Designing an antibody Fv against thioredoxin

The target is a thioredoxin from a bacterium of the PVC group. Thioredoxins are small proteins that reduce disulfide bonds.

Target sequence: MPGRIQEAGANEFDSIVASGVVLVDFWAQWCGPCLMQIPILEKVAQKWGDRVKFVKVNVDQNTSIAARHGIRSIPILLLYKDGRVVRQLVGVQSETALDSVLEAVTAAGS

The binder is an antibody Fv with heavy (HC) and light (LC) chains, each numbered sequentially rather than by an antibody scheme.

Starting design: VH: QVQLQESGPGLVAPSQSLSITCTVSGFSLTDDAVNWVRQPPGKGLEWLGMISGSGFTAYNSALKSRLSISKDNSKSQVFLKMNSLHTDDTARYYCARQTSKGMDYWGQGTTLTVSS VL: DIVLTQSPASLSASVGETVTITCRASGNVNGILAWYQQKQGKSPQLLVYSTSYLADGVPSRFSGSGSGTQYSLKINSLQPEDFGSYYCQHYWIPPFTFGGGTKLEIK

Backbone model:
């Protein structure tokens, strides 16, 4: 679903990140900076949704995913390309910062 | 339907400890955080602390040396313990579900009186 | 800890009037602020979350606004059922805090 942030859990996470460009937001309901990040991601998803999948993972509900990735603080964004993490972005990211990273990762020849 | 209900001892002597239980239904304690909030008679709301779905806890800074929040996911129960009670701890104690939209469901509250 | 200062502490108004309650934060809460209504003898109820979004079932005469450290709750065309106490609360980063409250009385 282009332009929408998909919520992912343990059953589907690996298949979602296996191919293409996927931006994963690790968050929790009690984390105010995580809540601030979500509308920024929604706006970015409107612009990039046909080229990038946007996913969020609730760390309270998915402790195994968080542990497997060594998540020590939130918010944190992981950018996957074809099943491999290619960027880690710690803390709240601006729309401009996300645009720059996504352009670099989606560029031809990368 | 989401519901929260507090139960506690009602009356406690100073210097003793308080234990209040919040029993929840309509949601899982592994999914949503729960807050504890108190209200002394005729006064405002005071946040006491929270426990998250994964068990992370945070406490009111002024009270944290006396507070402990724990839960039993299988019984759908959250526990508030408070040590070294003072008469100033007399209040109505609430539990409330925390979501990304704030505290959307509250219990009816239970009254604790600390008398000396 | 972030301190929330509400004003006024109490307010009397007539049915049909418009009232505004303010909440000032000692540090930036980045719009992660809620408003609660508490009628006498009842539990608090969520009115507004994330500054300006109405909780389910809340009448449109309620509106929230603000940013940074300054926030407001506005009640247009006050109704008899609106009297009670109002609290702002941030849920930016724990510890969370409430404002001191505003008691709204109907003349």
């Amino acid at each position: 679903m282009p332009g929408r942030i998909q919520e992912a859990g343990a059953n589907e996470f690996d298949s979602i990140v296996a191919s293409g460009v996927v931006l994963v937001d690790f968050w929790a309901q009690w984390c105010g900076p995580c809540l601030m990040q979500i509308p920024i991601l929604e706006k970015v998803a409107q612009k990039w949704g046909d080229r990038v999948k946007f996913v969020k993972v609730n760390v309270d509900q998915n402790t195994s995913i968080a542990a497997r990735h060594g998540i020590r603080s939130i918010p944190i964004l992981l950018l996957y390309k074809d099943g491999r993490v290619v960027r880690q972005l710690v803390g709240v990211q601006s729309e401009t910062a996300l645009d720059s990273v996504l352009e670099a990762v989606t560029a031809a020849g990368s | 339907q989401v519901q929260l209900q507090e139960s506690g001892p009602g009356l406690v002597a100073p210097s003793q400890s308080l234990s209040i239980t919040c029993t929840v239904s309509g949601f899982s304690l592994t999914d949503d955080a729960v807050n504890w909030v108190r209200q002394p008679p005729g006064k405002g709301l005071e946040w006491l602390g929270m426990i998250s779905g994964s068990g992370f806890t945070a406490y009111n800074s002024a009270l944290k040396s006396r507070l402990s929040i724990s839960k039993d996911n299988s019984k759908s129960q959250v526990f508030l313990k408070m040590n070294s009670l003072h008469t100033d701890d007399t209040a109505r104690y609430y539990c409330a579900r925390q979501t990304s939209k704030g505290m959307d469901y509250w219990g009816q509250g239970t009254t604790l009186t600390v008398s000396s | 800890d972030i301190v929330l200062t509400q004003s006024p502490a109490s307010l009397s108004a007539s049915v049909g009037e418009t009232v505004t309650i303010t909440c000032r934060a000692s540090g930036n809460v980045n719009g992660i602020l809620a408003w609660y209504q508490q009628k006498q003898g009842k539990s608090p109820q969520l009115l507004v979350y994330s500054t300006s979004y109405l909780a389910d079932g809340v009448p449109s005469r309620f509106s929230g606004s603000g940013s940074g450290t300054q926030y407001s709750l506005k009640i247009n065309s006050l109704q008899p059922e609106d009297f009670g106490s109002y609290y702002c609360q941030h849920y930016w980063i724990p510890p969370f805090t409430f404002g001191g409250g505003t008691k709204l009385e109907i003349k």

The site comprises target Trp27 on a strand, Gln29, Trp30, Cys31, Asp60 and Gln61 in loops, and Gly32, Pro33, Leu35, Met36 and Thr63 in helices. Residues with no HC or LC label belong to the target.

All structures and binding outcomes here are computer predictions, not measurements. Each variant is built on and compared with the parent, the best design up to that point.

1. How does HC S52R/S100T with LC I93V change binding? Result: It is predicted to erode binding severely. In the parent, HC Ser52 lies against Trp30 and hydrogen-bonds to Asp60, while HC Ser100 touches Leu35 and LC Ile93 touches Pro33. The variant has no reliable docked structure, and this comparison cannot single out a cause.

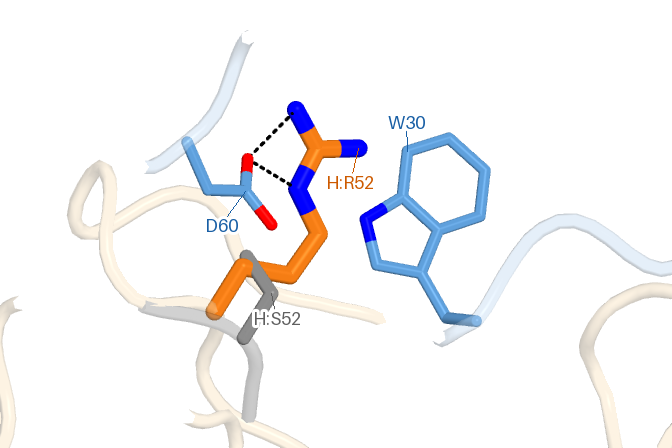
HC S52R beside target Trp30 and Asp60, with the old side chain gray, the new one orange and target residues blue. In every panel, a dashed line is a polar contact in that particular model; the text goes by what most predictions agree on, which may be fewer bonds.

2. HC S52I/T99L/S100W would impair recognition of the target. True? Result: True, predicted recognition falls sharply. Isoleucine cannot make the HC Ser52 hydrogen bond to Asp60, and larger side chains replace HC Thr99, which grazes Gln29, and HC Ser100, next to Leu35. Crowding is plausible, but the variant cannot be placed with confidence.

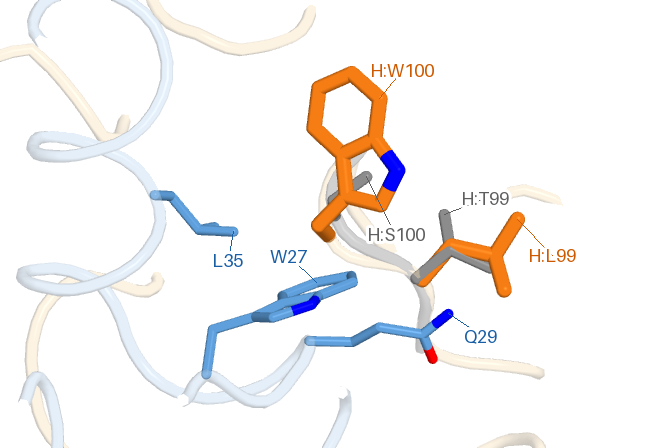
HC S100W and T99L, overlaid on the parent's pose, near target Trp27, Gln29 and Leu35.

3. Could you say whether HC S52R alone is a favourable change? Result: No, it is predicted to be highly unfavourable, and no trustworthy complex emerges. Arginine could in principle pair with Asp60, but in this parent its length may be hard to fit where serine sits against Trp30.

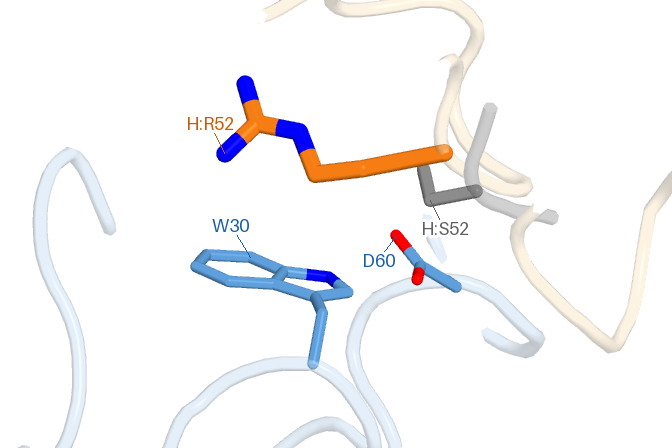
HC S52R with target Trp30 and Asp60.

4. Does LC W92R affect how the Fv binds? Result: It seems to: predicted binding weakens greatly. LC Trp92, in the third light-chain loop, covers Gly32, Pro33 and Met36 and makes a backbone-to-backbone hydrogen bond with Gly32. The variant's placement is uncertain, but a flexible, charged side chain is probably a poor substitute for a broad ring on this nonpolar patch.

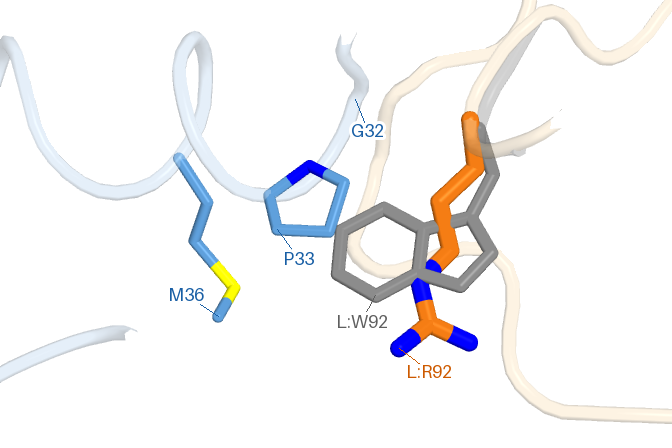
LC W92R, overlaid on the parent's pose, near target Gly32, Pro33 and Met36.

5. Is HC M50L/S100W with LC Y91K predicted to strengthen or weaken binding? Result: To weaken it, by a wide margin. HC Met50 rests on Trp30 in the parent, and HC Ser100 and LC Tyr91 both meet Leu35. Added bulk and charge around that leucine may be unwelcome, though there is no dependable structure to check.

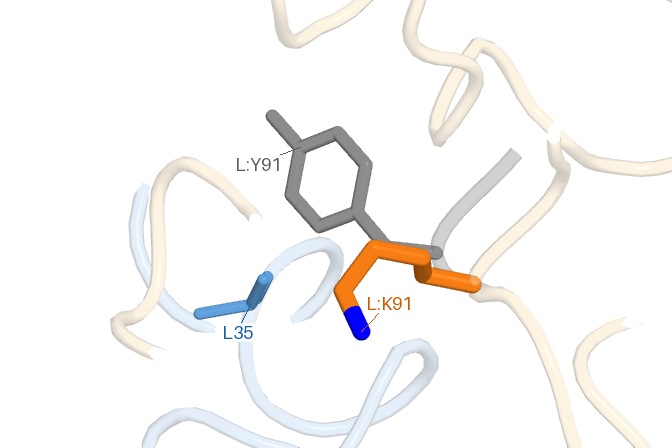
LC Y91K next to target Leu35.

6. Would HC S100T with LC Y91H/I93V be preferred over the parent? Result: Yes, it is predicted to bind better, and it becomes the parent. HC Thr100 keeps the serine's contact with Leu35 and also reaches Trp27 and Gln29. LC His91 only brushes Trp30, Gly32 and Leu35, while LC Val93 stays on Pro33. Threonine's extra methyl group may fill a small gap, but the credit belongs to the set.

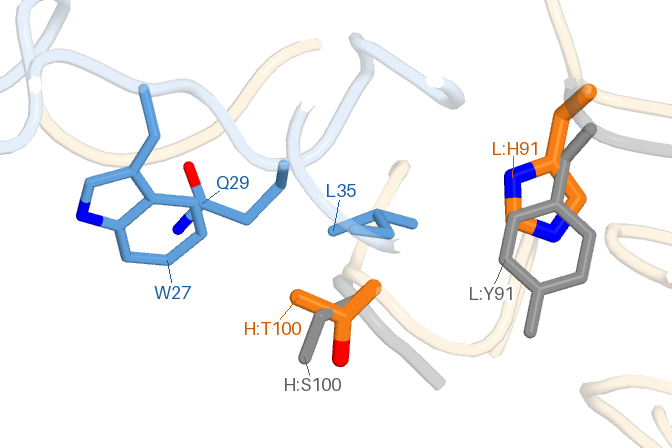
HC S100T and LC Y91H with target Trp27, Gln29 and Leu35.

7. What does HC S54E do to binding? Result: It erodes predicted binding badly, leaving no credible docking. HC Ser54 nestles against Asp60 and hydrogen-bonds to it through both backbone and side chain. Glutamate would put a negative charge beside that aspartate, so repulsion is a likely explanation.

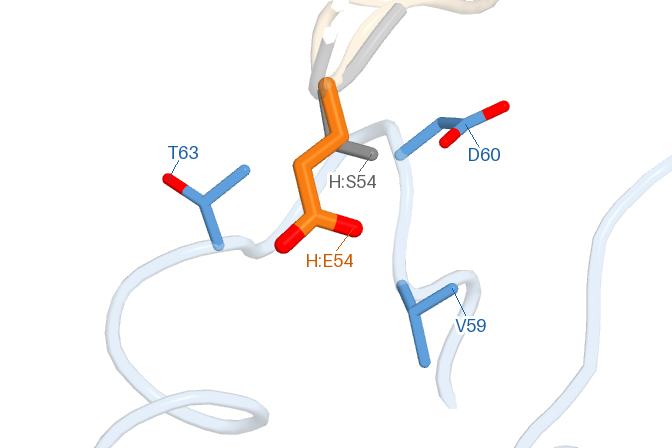
HC S54E near target Val59, Asp60 and Thr63.

8. HC S52R would impair recognition when made on the current parent. True? Result: True, predicted recognition is impaired. HC Arg52 lies on Trp30 but loses the serine's hydrogen bond to Asp60, and HC Phe56 comes away from Trp30. Here the arginine seems to cost contacts without supplying new ones.

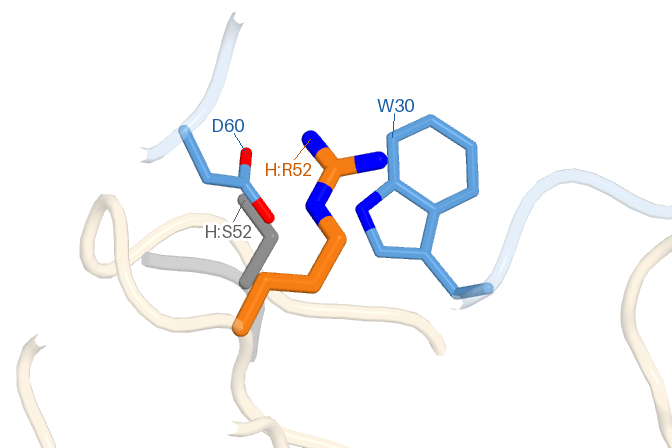
HC S52R alongside target Trp30 and Asp60.

9. Is HC G53H/T100W with LC P94W a favourable set of changes? Result: No, it is predicted to be very unfavourable. HC Gly53 skims Asp60, HC Thr100 fits against Trp27, Gln29 and Leu35, and LC Pro94 skims Trp30. Large aromatic rings at all these positions may overfill the interface, although the variant yields no firm structure.

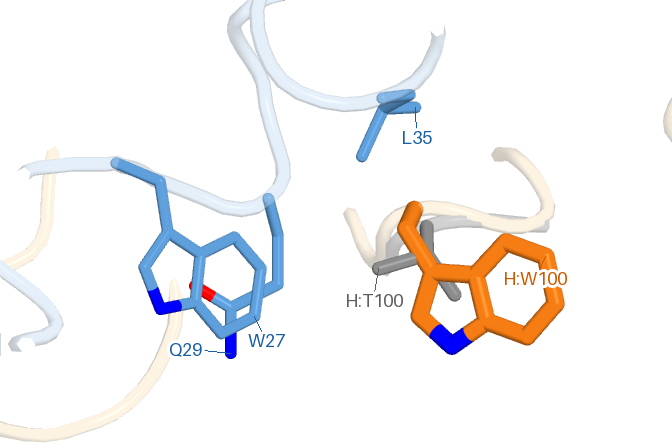
HC T100W, overlaid on the parent's pose, near target Trp27, Gln29 and Leu35.

10. Tell me whether HC D31E/T100A with LC F96A affects binding. Result: It seems to: computed binding drops steeply, and the docking is unresolved. The changes lengthen HC Asp31, which touches Gln61, and trim both HC Thr100 and the LC Phe96 ring that meets Trp30. The alanines probably leave gaps, but no change is tested separately.

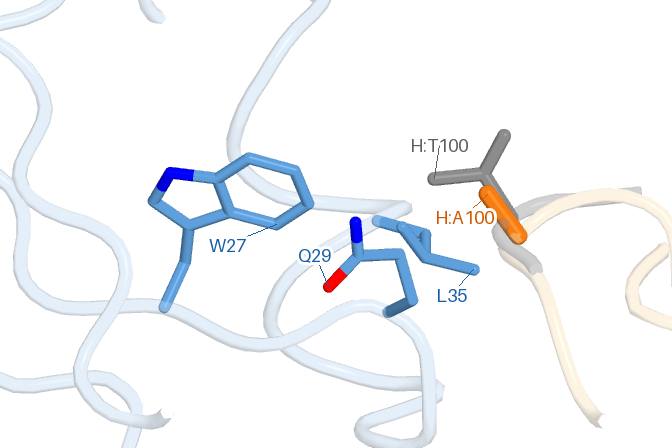
HC T100A with target Trp27, Gln29 and Leu35.

11. Is HC D32Y/S52R/T99S predicted to strengthen or weaken binding? Result: Neither; predicted binding stays about the same, and the parent is kept. HC Arg52 touches Trp30 and forms a salt bridge with Asp60, and the HC Asp31 backbone gains a hydrogen bond to Gln29. However, HC Tyr32 gives up the aspartate's bond to Gln29 and, like HC Ser99, only grazes it. The HC Ser54 backbone bond to Asp60 and the HC Phe56 contact with Trp30 also go, so gains and losses may cancel.

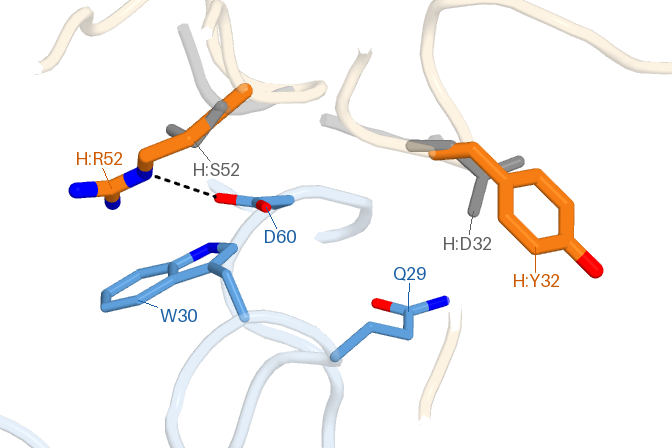
HC S52R and D32Y with target Gln29, Trp30 and Asp60.

12. Would LC P94D be preferred over the parent? Result: No, the parent is predicted to bind far better. LC Pro94 touches Trp30 only lightly, and the aspartate makes no lasting contact. Yet LC Trp92 loses its backbone bond to Gly32, LC Val93 leaves Pro33 and LC Phe96 leaves Trp30. New backbone bonds from HC Gly53 to Asp60 and LC His91 to Gly32 do not compensate. The rigid proline probably holds its loop in shape.

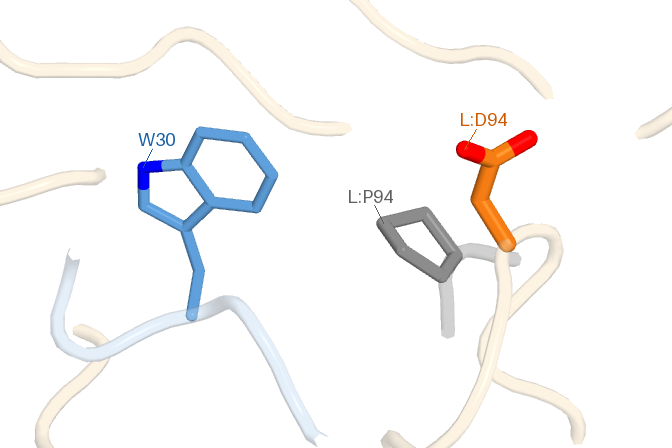
LC P94D near target Trp30.

13. How does LC F96H change binding? Result: It erodes it greatly in the model. LC Phe96 sits firmly against Trp30, whereas histidine scarcely reaches it. The smaller, more polar ring is presumably a poorer partner for the tryptophan.

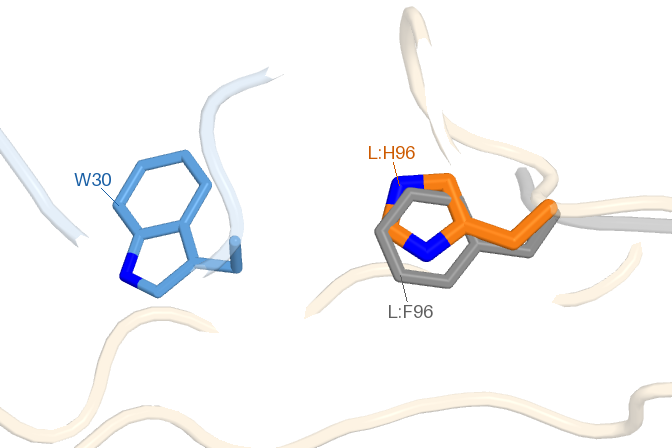
LC F96H beside target Trp30.

14. HC S52R/A58D/T99S would impair recognition. True? Result: Not true; predicted recognition improves, and this variant becomes the parent. HC Arg52 rests on Trp30 without the serine's bond to Asp60. HC Ser54 also loses its hold on Asp60, which bonds to the HC Gly53 backbone instead. HC position 58 has no stable target contact before or after, and position 99 still just grazes Gln29. These contacts do not explain the gain, but the value of HC Arg52 appears to depend on its companions.

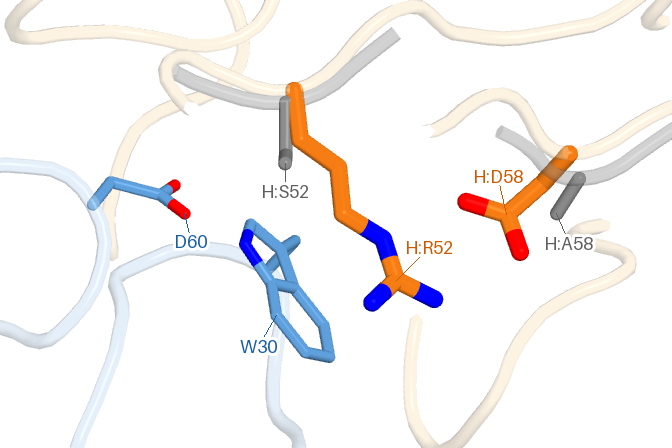
HC S52R and A58D with target Trp30 and Asp60.

15. Could you say whether HC S54R/Q98T with LC F96Y is favourable? Result: No, it is predicted to be strongly unfavourable. HC Arg54 presses on Val59, Asp60 and Thr63, where serine only brushed the last two. HC Thr98 keeps the glutamine's contact with Trp30, and LC Tyr96 trades the phenylalanine's packing on Trp30 for a hydrogen bond to its backbone. The lost ring packing may matter, but the changes are not separated.

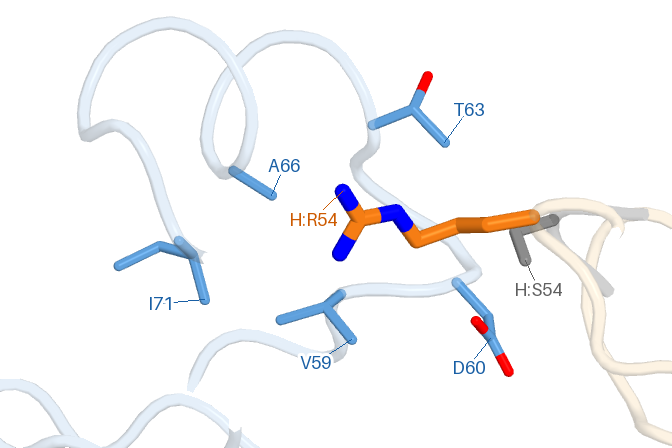
HC S54R with target Val59, Asp60, Thr63, Ala66 and Ile71.

16. Does HC D32L affect binding? Result: It seems to: predicted binding improves, and the variant becomes the parent. HC Asp32, in the first heavy-chain loop, hydrogen-bonds to Gln29, whereas leucine packs against it. A close nonpolar fit may be worth more than that bond, perhaps because it avoids partly burying a charge.

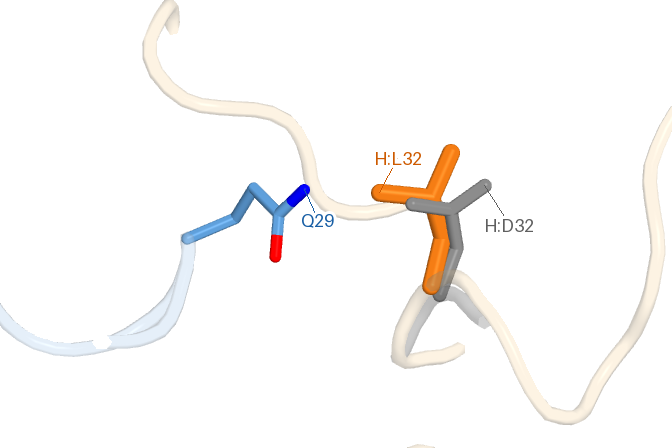
HC D32L next to target Gln29.

17. Is HC R52M/G53S with LC H91K predicted to strengthen or weaken binding? Result: To weaken it greatly. HC Met52 stays on Trp30, HC Ser53 adds packing and a side-chain bond to Asp60, and HC Ser54 bonds to Asp60 again. LC Lys91 replaces the histidine's light contacts with bonds to the backbones of Gln29 and Gly32. Meanwhile, HC Asp31 leaves Gln61 and LC Ile32 leaves Leu35. The lost packing may outweigh the new hydrogen bonds, though the contacts give no clear explanation.

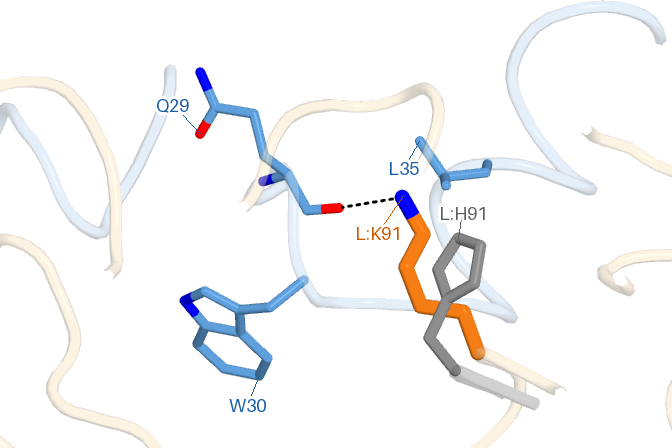
LC H91K with target Gln29, Trp30 and Leu35.

The best design is variant 16, which carries HC D32L/S52R/A58D/T99S/S100T and LC Y91H/I93V. It is predicted to bind far better than the starting design, with a confidently modelled interface.

Final design: VH: QVQLQESGPGLVAPSQSLSITCTVSGFSLTDLAVNWVRQPPGKGLEWLGMIRGSGFTDYNSALKSRLSISKDNSKSQVFLKMNSLHTDDTARYYCARQSTKGMDYWGQGTTLTVSS VL: DIVLTQSPASLSASVGETVTITCRASGNVNGILAWYQQKQGKSPQLLVYSTSYLADGVPSRFSGSGSGTQYSLKINSLQPEDFGSYYCQHHWVPPFTFGGGTKLEIK

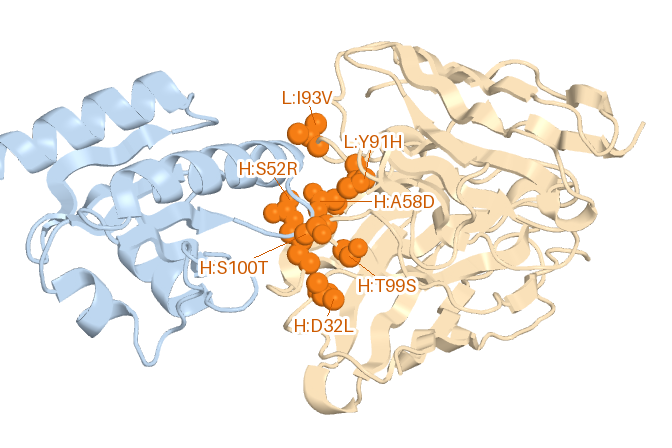
The whole final complex, with the target pale blue, the binder pale orange and side chains that differ from the start as orange spheres.

What does this target want from a binder? The predictions favour close packing around Trp30, supplied by HC Met50, Arg52 and Gln98 and LC Phe96. Along the neighbouring helix, they favour the broad LC Trp92 ring over Gly32, Pro33 and Met36, supported by LC Asn30, Ile32 and Val93, with LC Pro94 probably shaping the loop. Leucine at HC position 32 suits Gln29. A modestly sized threonine at HC position 100 fits against Trp27, Gln29 and Leu35, although it improves the prediction only as part of a set. Small residues at HC positions 53 and 54 accommodate Asp60, while HC Asp31 meets Gln61.

The predictions argue against glutamate at HC position 54 and, in the light chain, arginine at 92, aspartate at 94 and histidine at 96. Tryptophan at HC position 100 and lysine at LC position 91 appear only in poorly faring combinations, so they are suspect without being isolated. HC Arg52 is unfavourable alone and is carried forward only alongside HC A58D/T99S. Extra hydrogen bonds do not by themselves ensure better predicted binding, particularly when packing is lost.